A tyrosine flanked by two glycines, on a loop of an Actinomycetes ferredoxin, lay in the middle of the site that this antibody Fv was modelled against. Around it were a short helix, a proline-phenylalanine pair and an acidic turn carrying a tryptophan.

Target: MRPHVDPTRCRGYGVCHEIADRHFATDDWGLAWATNGPSYSADRTAVDAAIAACPFDAIRWIDTADQDRNRSD

Starting Fv: VH: EVQLVESGGGLVQPKGSLKLSCAASGFTFSSYAMNWVRQAPGKGLEWVARILKKSNSYATYYADSVKDRFTISRDDSQSMLYLQMNNLKTEDTAMYYCVRRPLIYVNGRYVFYLDYWGQGTLVTVSA VL: DIQMTQSTSSLSASLGDRVTISCRASQDIYDFLNWYQQKPDGTVKVLIYYTSNLQSGVPSRFSGSGSGTDYSLTISNLEQEDIATYFCQQSMNVRETFGGGTKLEIK

Structure prediction before any mutation:
């Protein structure tokens, strides 16, 4: 399971990066993406806090298989 | 208490350079994101730049009007915020404020705002 | 960038009056709206954050309201010390922007 930021929902608030810095990065506009690969025994507490803090519901956990298909492009 | 004291303003010619400083005291400087905000004479407030904490890899953000000309930086050991301004233009003439930007949790929501402002330092860009 | 408009640039009122200052965003800002006071000497303070939350130490005669694109700052029982310019600011994204300001004067 890995975190994923939905680009159609993210509006550049930036709170996910400020709360869970090891898991999210932003561009110059604050639009975010998840930075870590699979198998990371991640700080699940930090990622869940970022999910809860995002006011646009842009972040969710995804299956590693789904994430690999998304990256094939 | 919380104090932010800007310095380094002055008169400079177009295409010149100037470096502003902000001395912070009364709080743990390294725990806060910091902004520069400016106000041209007789005009409103304009956000210029932001630098985040070490835990955010000191990520920076710039207004379009200053991007690639201005550089925000910080020295957490000295509790100092800086703004290096290059290739200055007359439209950069303004009072420059050092501003603290907390992230707080209130009523189930994380929010940002600008809680403490310095007194400002004046930059005049004139031929 | 999100444009913030304060359509009234200057407002005159009498001591004891109730005044309302308006702020409009160019798009929905989801209540991420803050209010600042700039005194004539240039001193700036936050009054209200996240639409309606009063900063500690700010008098209760200040209040904020609004949603979507339309927001307001209300000052009840206007006092001499309230002579200032008032700015709204959106914090919905990292590229925060301010309204043009509303200068409040006492008749």
């Amino acid at each position: 399971m890995r975190p994923h930021v939905d680009p159609t929902r993210c509006r550049g608030y930036g709170v996910c990066h400020e709360i869970a810095d090891r898991h999210f990065a932003t561009d110059d506009w604050g639009l975010a993406w998840a930075t870590n690969g699979p198998s990371y025994s991640a700080d699940r507490t930090a990622v869940d806090a970022a999910i809860a803090a995002c006011p646009f519901d842009a972040i969710r956990w995804i299956d590693t298989a789904d994430q690999d298909r998304n990256r094939s492009d | 208490e919380v104090q932010l004291v800007e310095s380094g303003g002055g008169l400079v010619q177009p295409k010149g350079s100037l470096k502003l400083s902000c001395a912070a005291s009364g709080f743990t400087f390294s725990s806060y994101a910091m902004n520069w905000v400016r106000q041209a004479p007789g005009k409103g407030l304009e956000w210029v730049a932001r630098i985040l904490k070490k835990s955010n890899s000191y990520a920076t953000y710039y207004a379009d009007s200053v991007k690639d000309r201005f550089t925000i930086s910080r020295d957490d050991s000295q509790s100092m915020l800086y703004l290096q301004m290059n290739n200055l233009k007359t439209e950069d003439t303004a009072m420059y404020y050092c501003v603290r930007r907390p992230l707080i949790y209130v009523n189930g929501r994380y929010v940002f705002y600008l809680d403490y402002w310095g007194q400002g330092t004046l930059v005049t860009v004139s031929a | 960038d999100i444009q913030m408009t304060q359509s009234t640039s200057s407002l005159s009122a009498s001591l004891g009056d109730r005044v309302t200052i308006s702020c409009r965003a160019s798009q929905d800002i989801y209540d991420f709206l803050n209010w600042y006071q700039q005194k004539p000497d240039g001193t700036v303070k936050v009054l209200i954050y996240y639409t309606s939350n009063l900063q500690s130490g700010v008098p209760s005669r200040f209040s904020g309201s609004g949603s979507g694109t339309d927001y307001s700052l209300t000052i009840s029982n206007l006092e001499q010390e309230d002579i200032a310019t008032y700015f709204c600011q959106q914090s919905m994204n990292v590229r925060e922007t301010f309204g043009g300001g509303t200068k409040l004067e006492i008749k």

Every structure and every verdict on binding here was computed, and none was measured. Numbering runs sequentially along each chain. Antibody residues are marked heavy or light, and all others belong to the target.

In the starting model, heavy CDR-H3 lay across that tyrosine, Y13, and the helix bearing V15 and E18, with CDR-H2 beside H17 and E18. The heavy framework reached T26 and D28. The light chain covered R11, G12, Y13, W29, G30, P55 and F56. Each candidate was built on the best design so far, the incumbent, and compared with it.

Light N93Q left predicted binding about the same. The asparagine, in CDR-L3, had rested against G12, whereas the longer glutamine only grazed R11 and G12. That small contact apparently mattered little, and the starting design remained the incumbent.

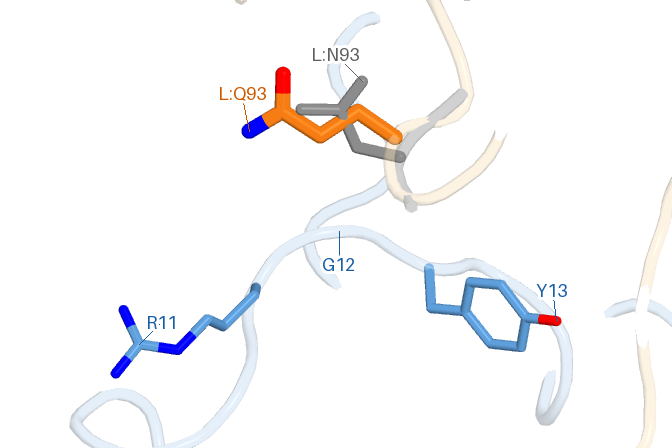
Light N93Q near R11, G12 and Y13, with the old side chain in gray, the new one in orange and target residues in blue. Only one of the repeated predictions is pictured each time, with dashes for its possible hydrogen bonds; the description keeps to bonds found in a majority of the models.

Light F32H was a far poorer predicted binder and was dropped. The CDR-L1 phenylalanine had lain against Y13 and P55, both good partners for a nonpolar ring. Histidine is smaller and more polar, which may have spoiled that fit, but the mutant could not be placed reliably on the target, so its contacts were unknown.

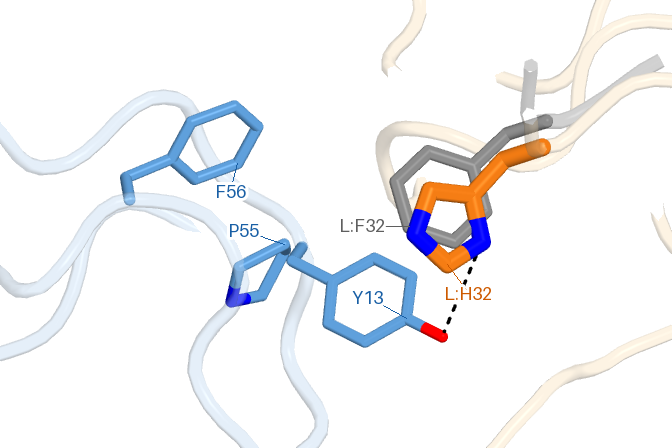
Light F32H with target Y13, P55 and F56.

Heavy L52I+N56G was predicted to improve binding and became the incumbent. In CDR-H2, isoleucine kept the leucine's contact with E18. Glycine gave up the asparagine's hydrogen bond to the H17 backbone and only skimmed H17, E18 and D21. However, heavy S55 now hydrogen-bonded to the E18 backbone and heavy S57 to D21. Farther off, light M92 reached R11, while heavy Y110 lost touch with V15 and I19. The loop may have settled more comfortably, but neither mutation was tested alone, so the credit could not be divided.

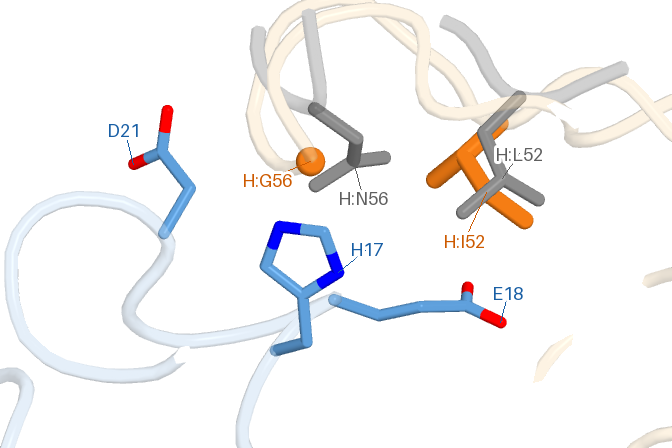
Heavy L52I+N56G beside target H17, E18 and D21.

The calculation disfavored light M92I. Methionine in CDR-L3 had touched both R11 and F56, and isoleucine kept only F56. A shorter, branched side chain probably could not span the two. Heavy G56 gained a backbone hydrogen bond to H17, but the incumbent stayed.

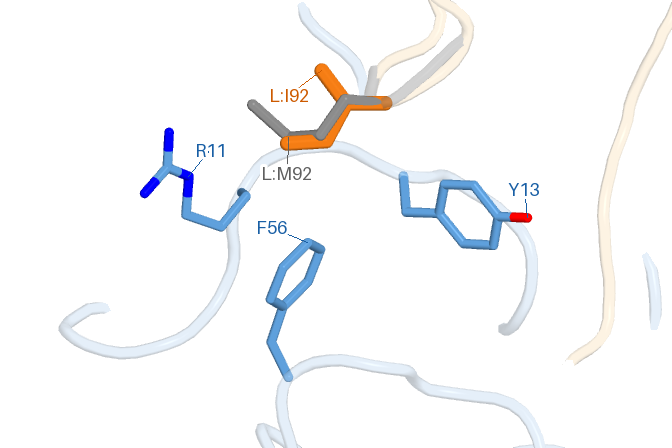
Light M92I with target R11, Y13 and F56.

Light Y30D was predicted to impair binding and was also set aside. The CDR-L1 tyrosine had lain against R11 and F56, while aspartate touched F56 alone. An acid near an arginine looks attractive, but no salt bridge formed, and the broad surface of the ring was probably missed.

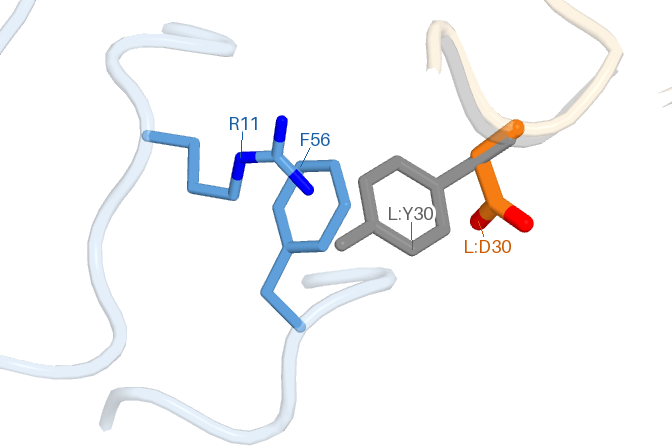
Light Y30D next to target R11 and F56.

Heavy G56R made no real difference to predicted binding, so glycine was retained. Where glycine had made only glancing contact, arginine lay against R22, bringing like charges together. Heavy S55 switched its hydrogen bond from E18 to D21 and heavy A59 met H17, while heavy S57 lost D21 and light M92 lost R11. The gains and costs seemed to cancel.

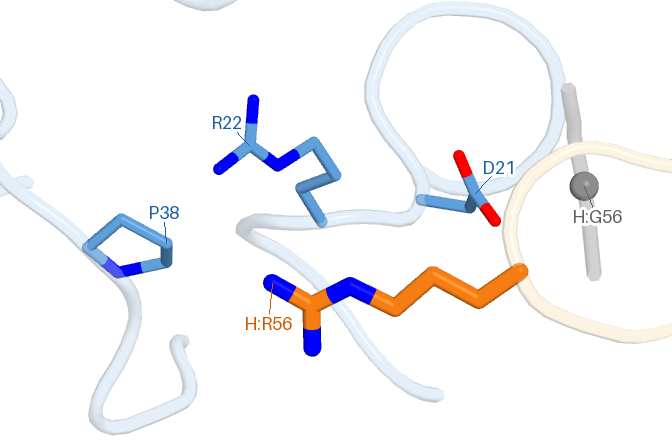
Heavy G56R near target D21, R22 and P38, with the old binder laid onto the new pose.

Light F32Y was a poorer predicted binder than the incumbent. Tyrosine met Y13 and P55 just as phenylalanine had. Elsewhere, light M92 lost R11 and heavy G56 gained a backbone hydrogen bond to H17. The ring's own contacts did not explain the result, although histidine and tyrosine both added polarity to a spot that may prefer none. Phenylalanine stayed.

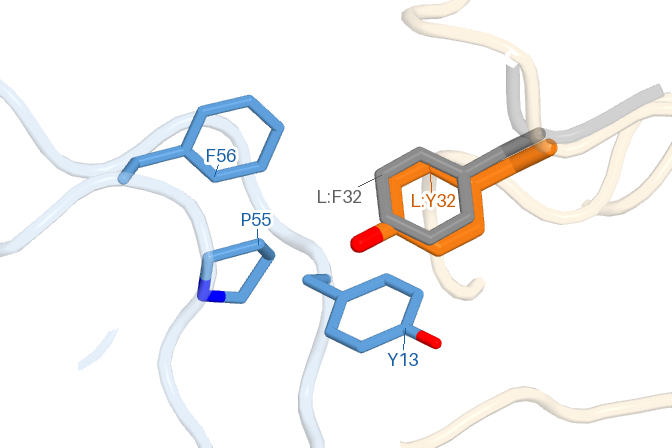
Light F32Y with target Y13, P55 and F56.

Heavy S55H was favored by the calculation and carried forward. Serine had hydrogen-bonded to the E18 backbone. Histidine instead lay against R22 and hydrogen-bonded to it, while its backbone bonded to D21. Heavy I52 picked up H17 and heavy K54 picked up D21, though heavy S57 lost its bond to D21. A larger side chain able to donate and accept hydrogen bonds plausibly suited this charged stretch just past the helix.

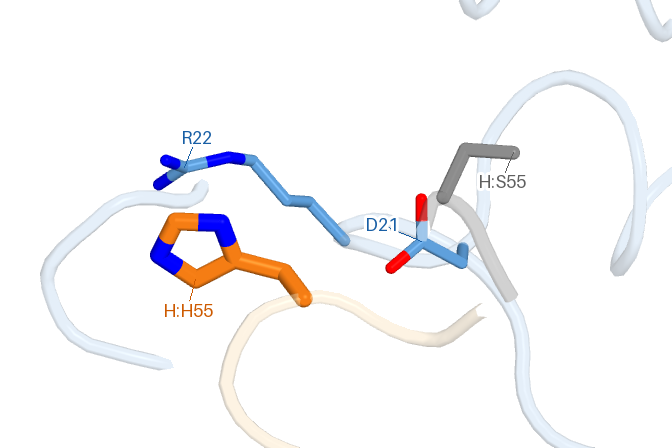
Heavy S55H beside target D21 and R22, with the old binder laid onto the new pose.

Light S91R was predicted to stabilize the complex, and it took over as the incumbent. The CDR-L3 serine had scarcely reached Y13, whereas arginine hydrogen-bonded to its backbone. A long donor could apparently bridge a gap that serine left open. CDR-H2 also rearranged: heavy H55 bonded to the I19 backbone and to D21, replacing its own backbone bond to D21, and heavy G56 bonded to H17. The contacts of heavy I52 with H17 and heavy K54 with D21 disappeared, so the gain may not have been purely local.

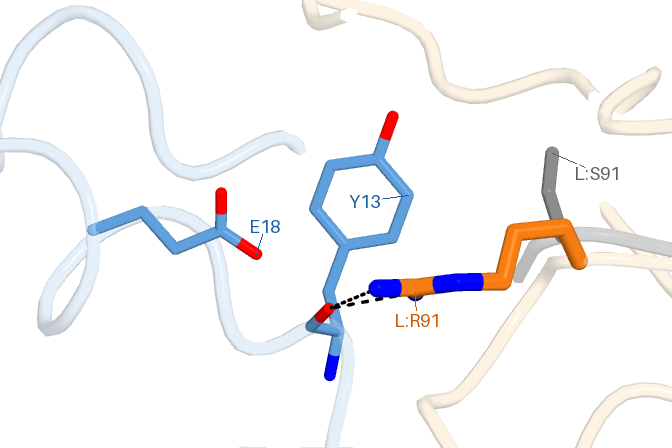
Light S91R with target Y13 and E18.

With light Y30E, the design became a poorer predicted binder. In this incumbent, the tyrosine hydrogen-bonded to R11 as well as lying against R11 and F56. Glutamate kept F56 and formed the salt bridge with R11 that aspartate had not, yet that was not enough to displace tyrosine. Taken together, the two acids suggested that aromatic surface was worth more here than complementary charge.

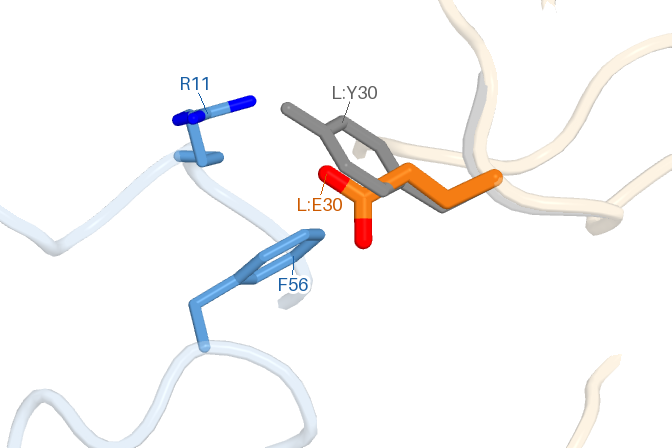
Light Y30E next to target R11 and F56.

Heavy L103R was neither favored nor disfavored by the calculation. Leucine in CDR-H3 had rested on V15, while arginine only brushed V15, E18 and I19, forming no salt bridge with the glutamate. Heavy S57 gained a backbone hydrogen bond to D21. The position seemed tolerant, and leucine was kept.

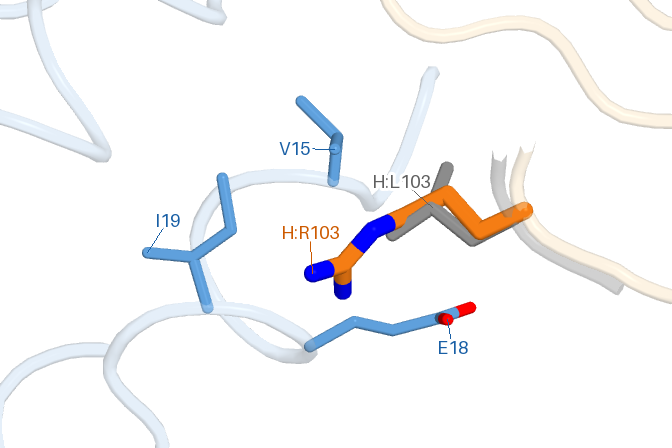
Heavy L103R near target V15, E18 and I19.

Light R95N was predicted to destabilize the complex and went no further. The CDR-L3 arginine had lain against W29, and asparagine found no lasting partner on the target. Arginine's long chain and flat, charged tip suit a tryptophan ring, which asparagine was probably too short to reach. Heavy H55 also lost its hydrogen bonds to I19 and D21, and heavy G56 its bond to D21.

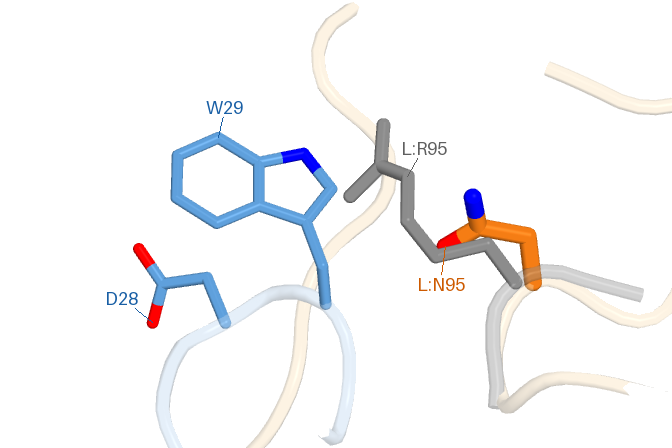
Light R95N with target D28 and W29.

For heavy F112G, the calculation predicted a large loss of binding. This CDR-H3 phenylalanine had contacted Y13, V15 and E18, spanning the target's loop and helix, and glycine held on to none of them. Removing the ring probably left a hole in the middle of the interface and may have loosened CDR-H3. Hydrogen bonds vanished on both flanks too, from heavy H55 and G56 to D21 and from light Y30 to R11. The incumbent stood.

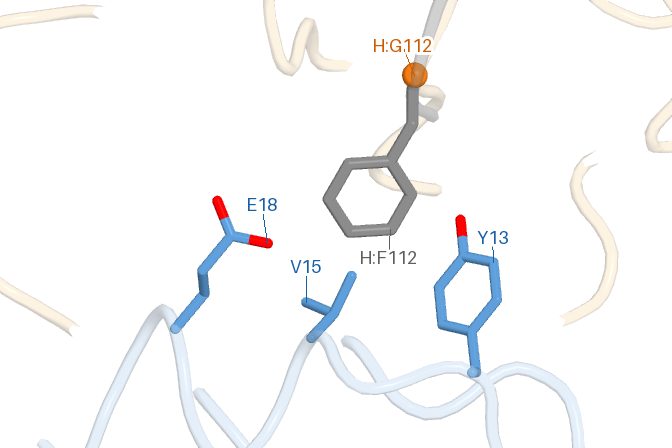
Heavy F112G with target Y13, V15 and E18.

Light F32Y, now on the incumbent carrying heavy H55 and light R91, was again disfavored by the calculation. The ring still met Y13 and P55. Heavy H55 traded its bonds to I19 and D21 for contact and hydrogen bonding with R22 and a bond from its backbone to D21, while heavy G56 lost H17. The cause remained unclear, but the same outcome in two backgrounds strengthened the case for keeping phenylalanine.

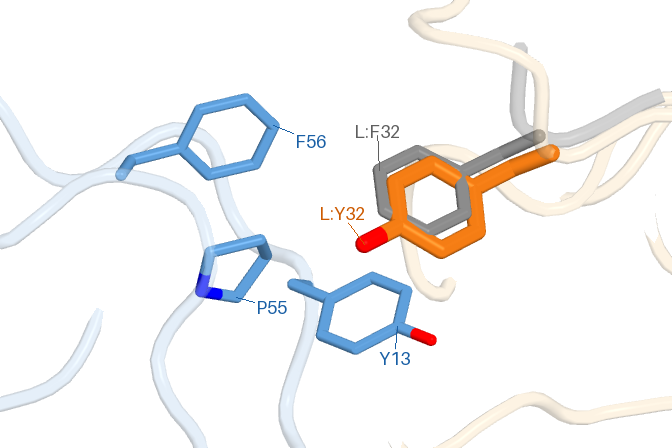
Light F32Y beside target Y13, P55 and F56.

Light R91H was predicted to impair binding, so arginine stayed. Histidine lay against Y13 but did not make arginine's hydrogen bond to its backbone. CDR-H2 largely returned to its earlier arrangement, with heavy I52 touching H17, heavy H55 turning from I19 to R22, and heavy G56 losing H17. Neither serine nor histidine reached the Y13 backbone, which suggested that this position rewarded a long donor more than simple contact.

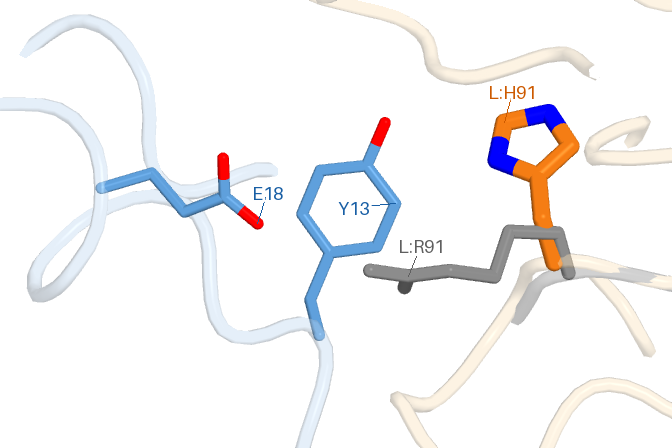
Light R91H with target Y13 and E18.

Heavy Y110F left predicted binding essentially unchanged. In the incumbent, this CDR-H3 tyrosine was back against V15 and I19 as well as A53, with its backbone hydrogen-bonded to Y13. Phenylalanine preserved all of this, so the hydroxyl appeared dispensable. With nothing gained, tyrosine was retained.

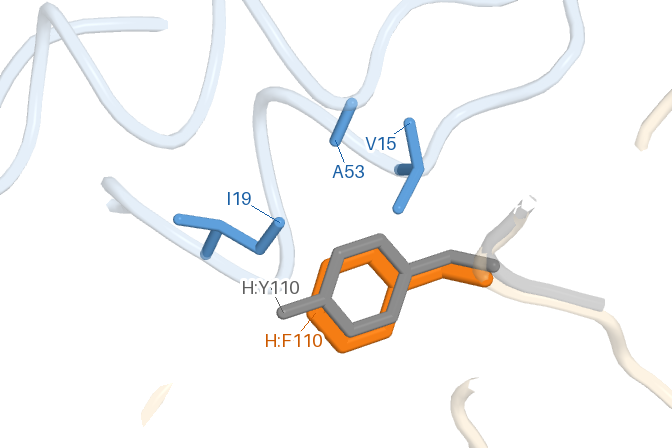
Heavy Y110F among target V15, I19 and A53.

The best design overall carried heavy L52I+S55H+N56G and light S91R. It was a far better predicted binder than the starting Fv, and its interface was modelled with confidence.

Final Fv: VH: EVQLVESGGGLVQPKGSLKLSCAASGFTFSSYAMNWVRQAPGKGLEWVARIIKKHGSYATYYADSVKDRFTISRDDSQSMLYLQMNNLKTEDTAMYYCVRRPLIYVNGRYVFYLDYWGQGTLVTVSA VL: DIQMTQSTSSLSASLGDRVTISCRASQDIYDFLNWYQQKPDGTVKVLIYYTSNLQSGVPSRFSGSGSGTDYSLTISNLEQEDIATYFCQQRMNVRETFGGGTKLEIK

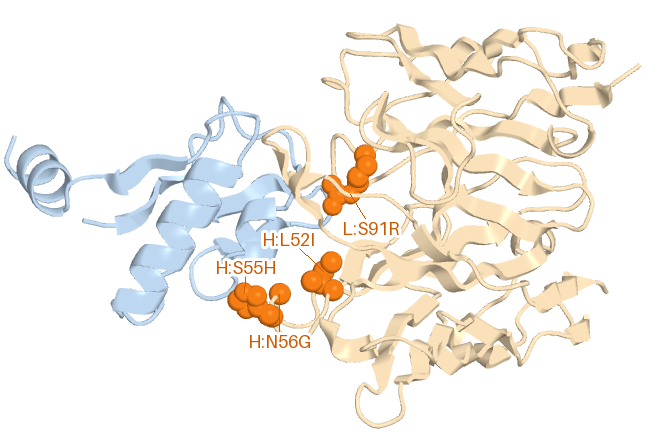
The whole final complex, with the target in pale blue, the binder in pale orange and side chains that differ from the start as orange spheres.

For this target, the predictions favored aromatic rings around Y13, with hydrogen bonds to its backbone. Phenylalanine was preferred at heavy 112, against Y13, V15 and E18, and at light 32, against Y13 and P55. Arginine at light 91 reached the Y13 backbone, and either tyrosine or phenylalanine served at heavy 110. Around R11 and F56, the calculation preferred tyrosine at light 30 and flexible methionine at light 92, while W29 was better matched by arginine at light 95. Along H17 to R22, it favored histidine at heavy 55 in a loop carrying isoleucine at 52 and glycine at 56.

Light 93 and heavy 56 and 103 tolerated the alternatives tried. The salt bridges from heavy R101 to E18 and heavy K67 to D28 were present in both the first and final models, but their worth was never tested. The changes the predictions argued against most strongly were removing the ring at heavy 112 and putting histidine at light 32. They also disfavored a hydroxyl on the light 32 ring, acids at light 30, and shorter side chains at light 91, 92 and 95.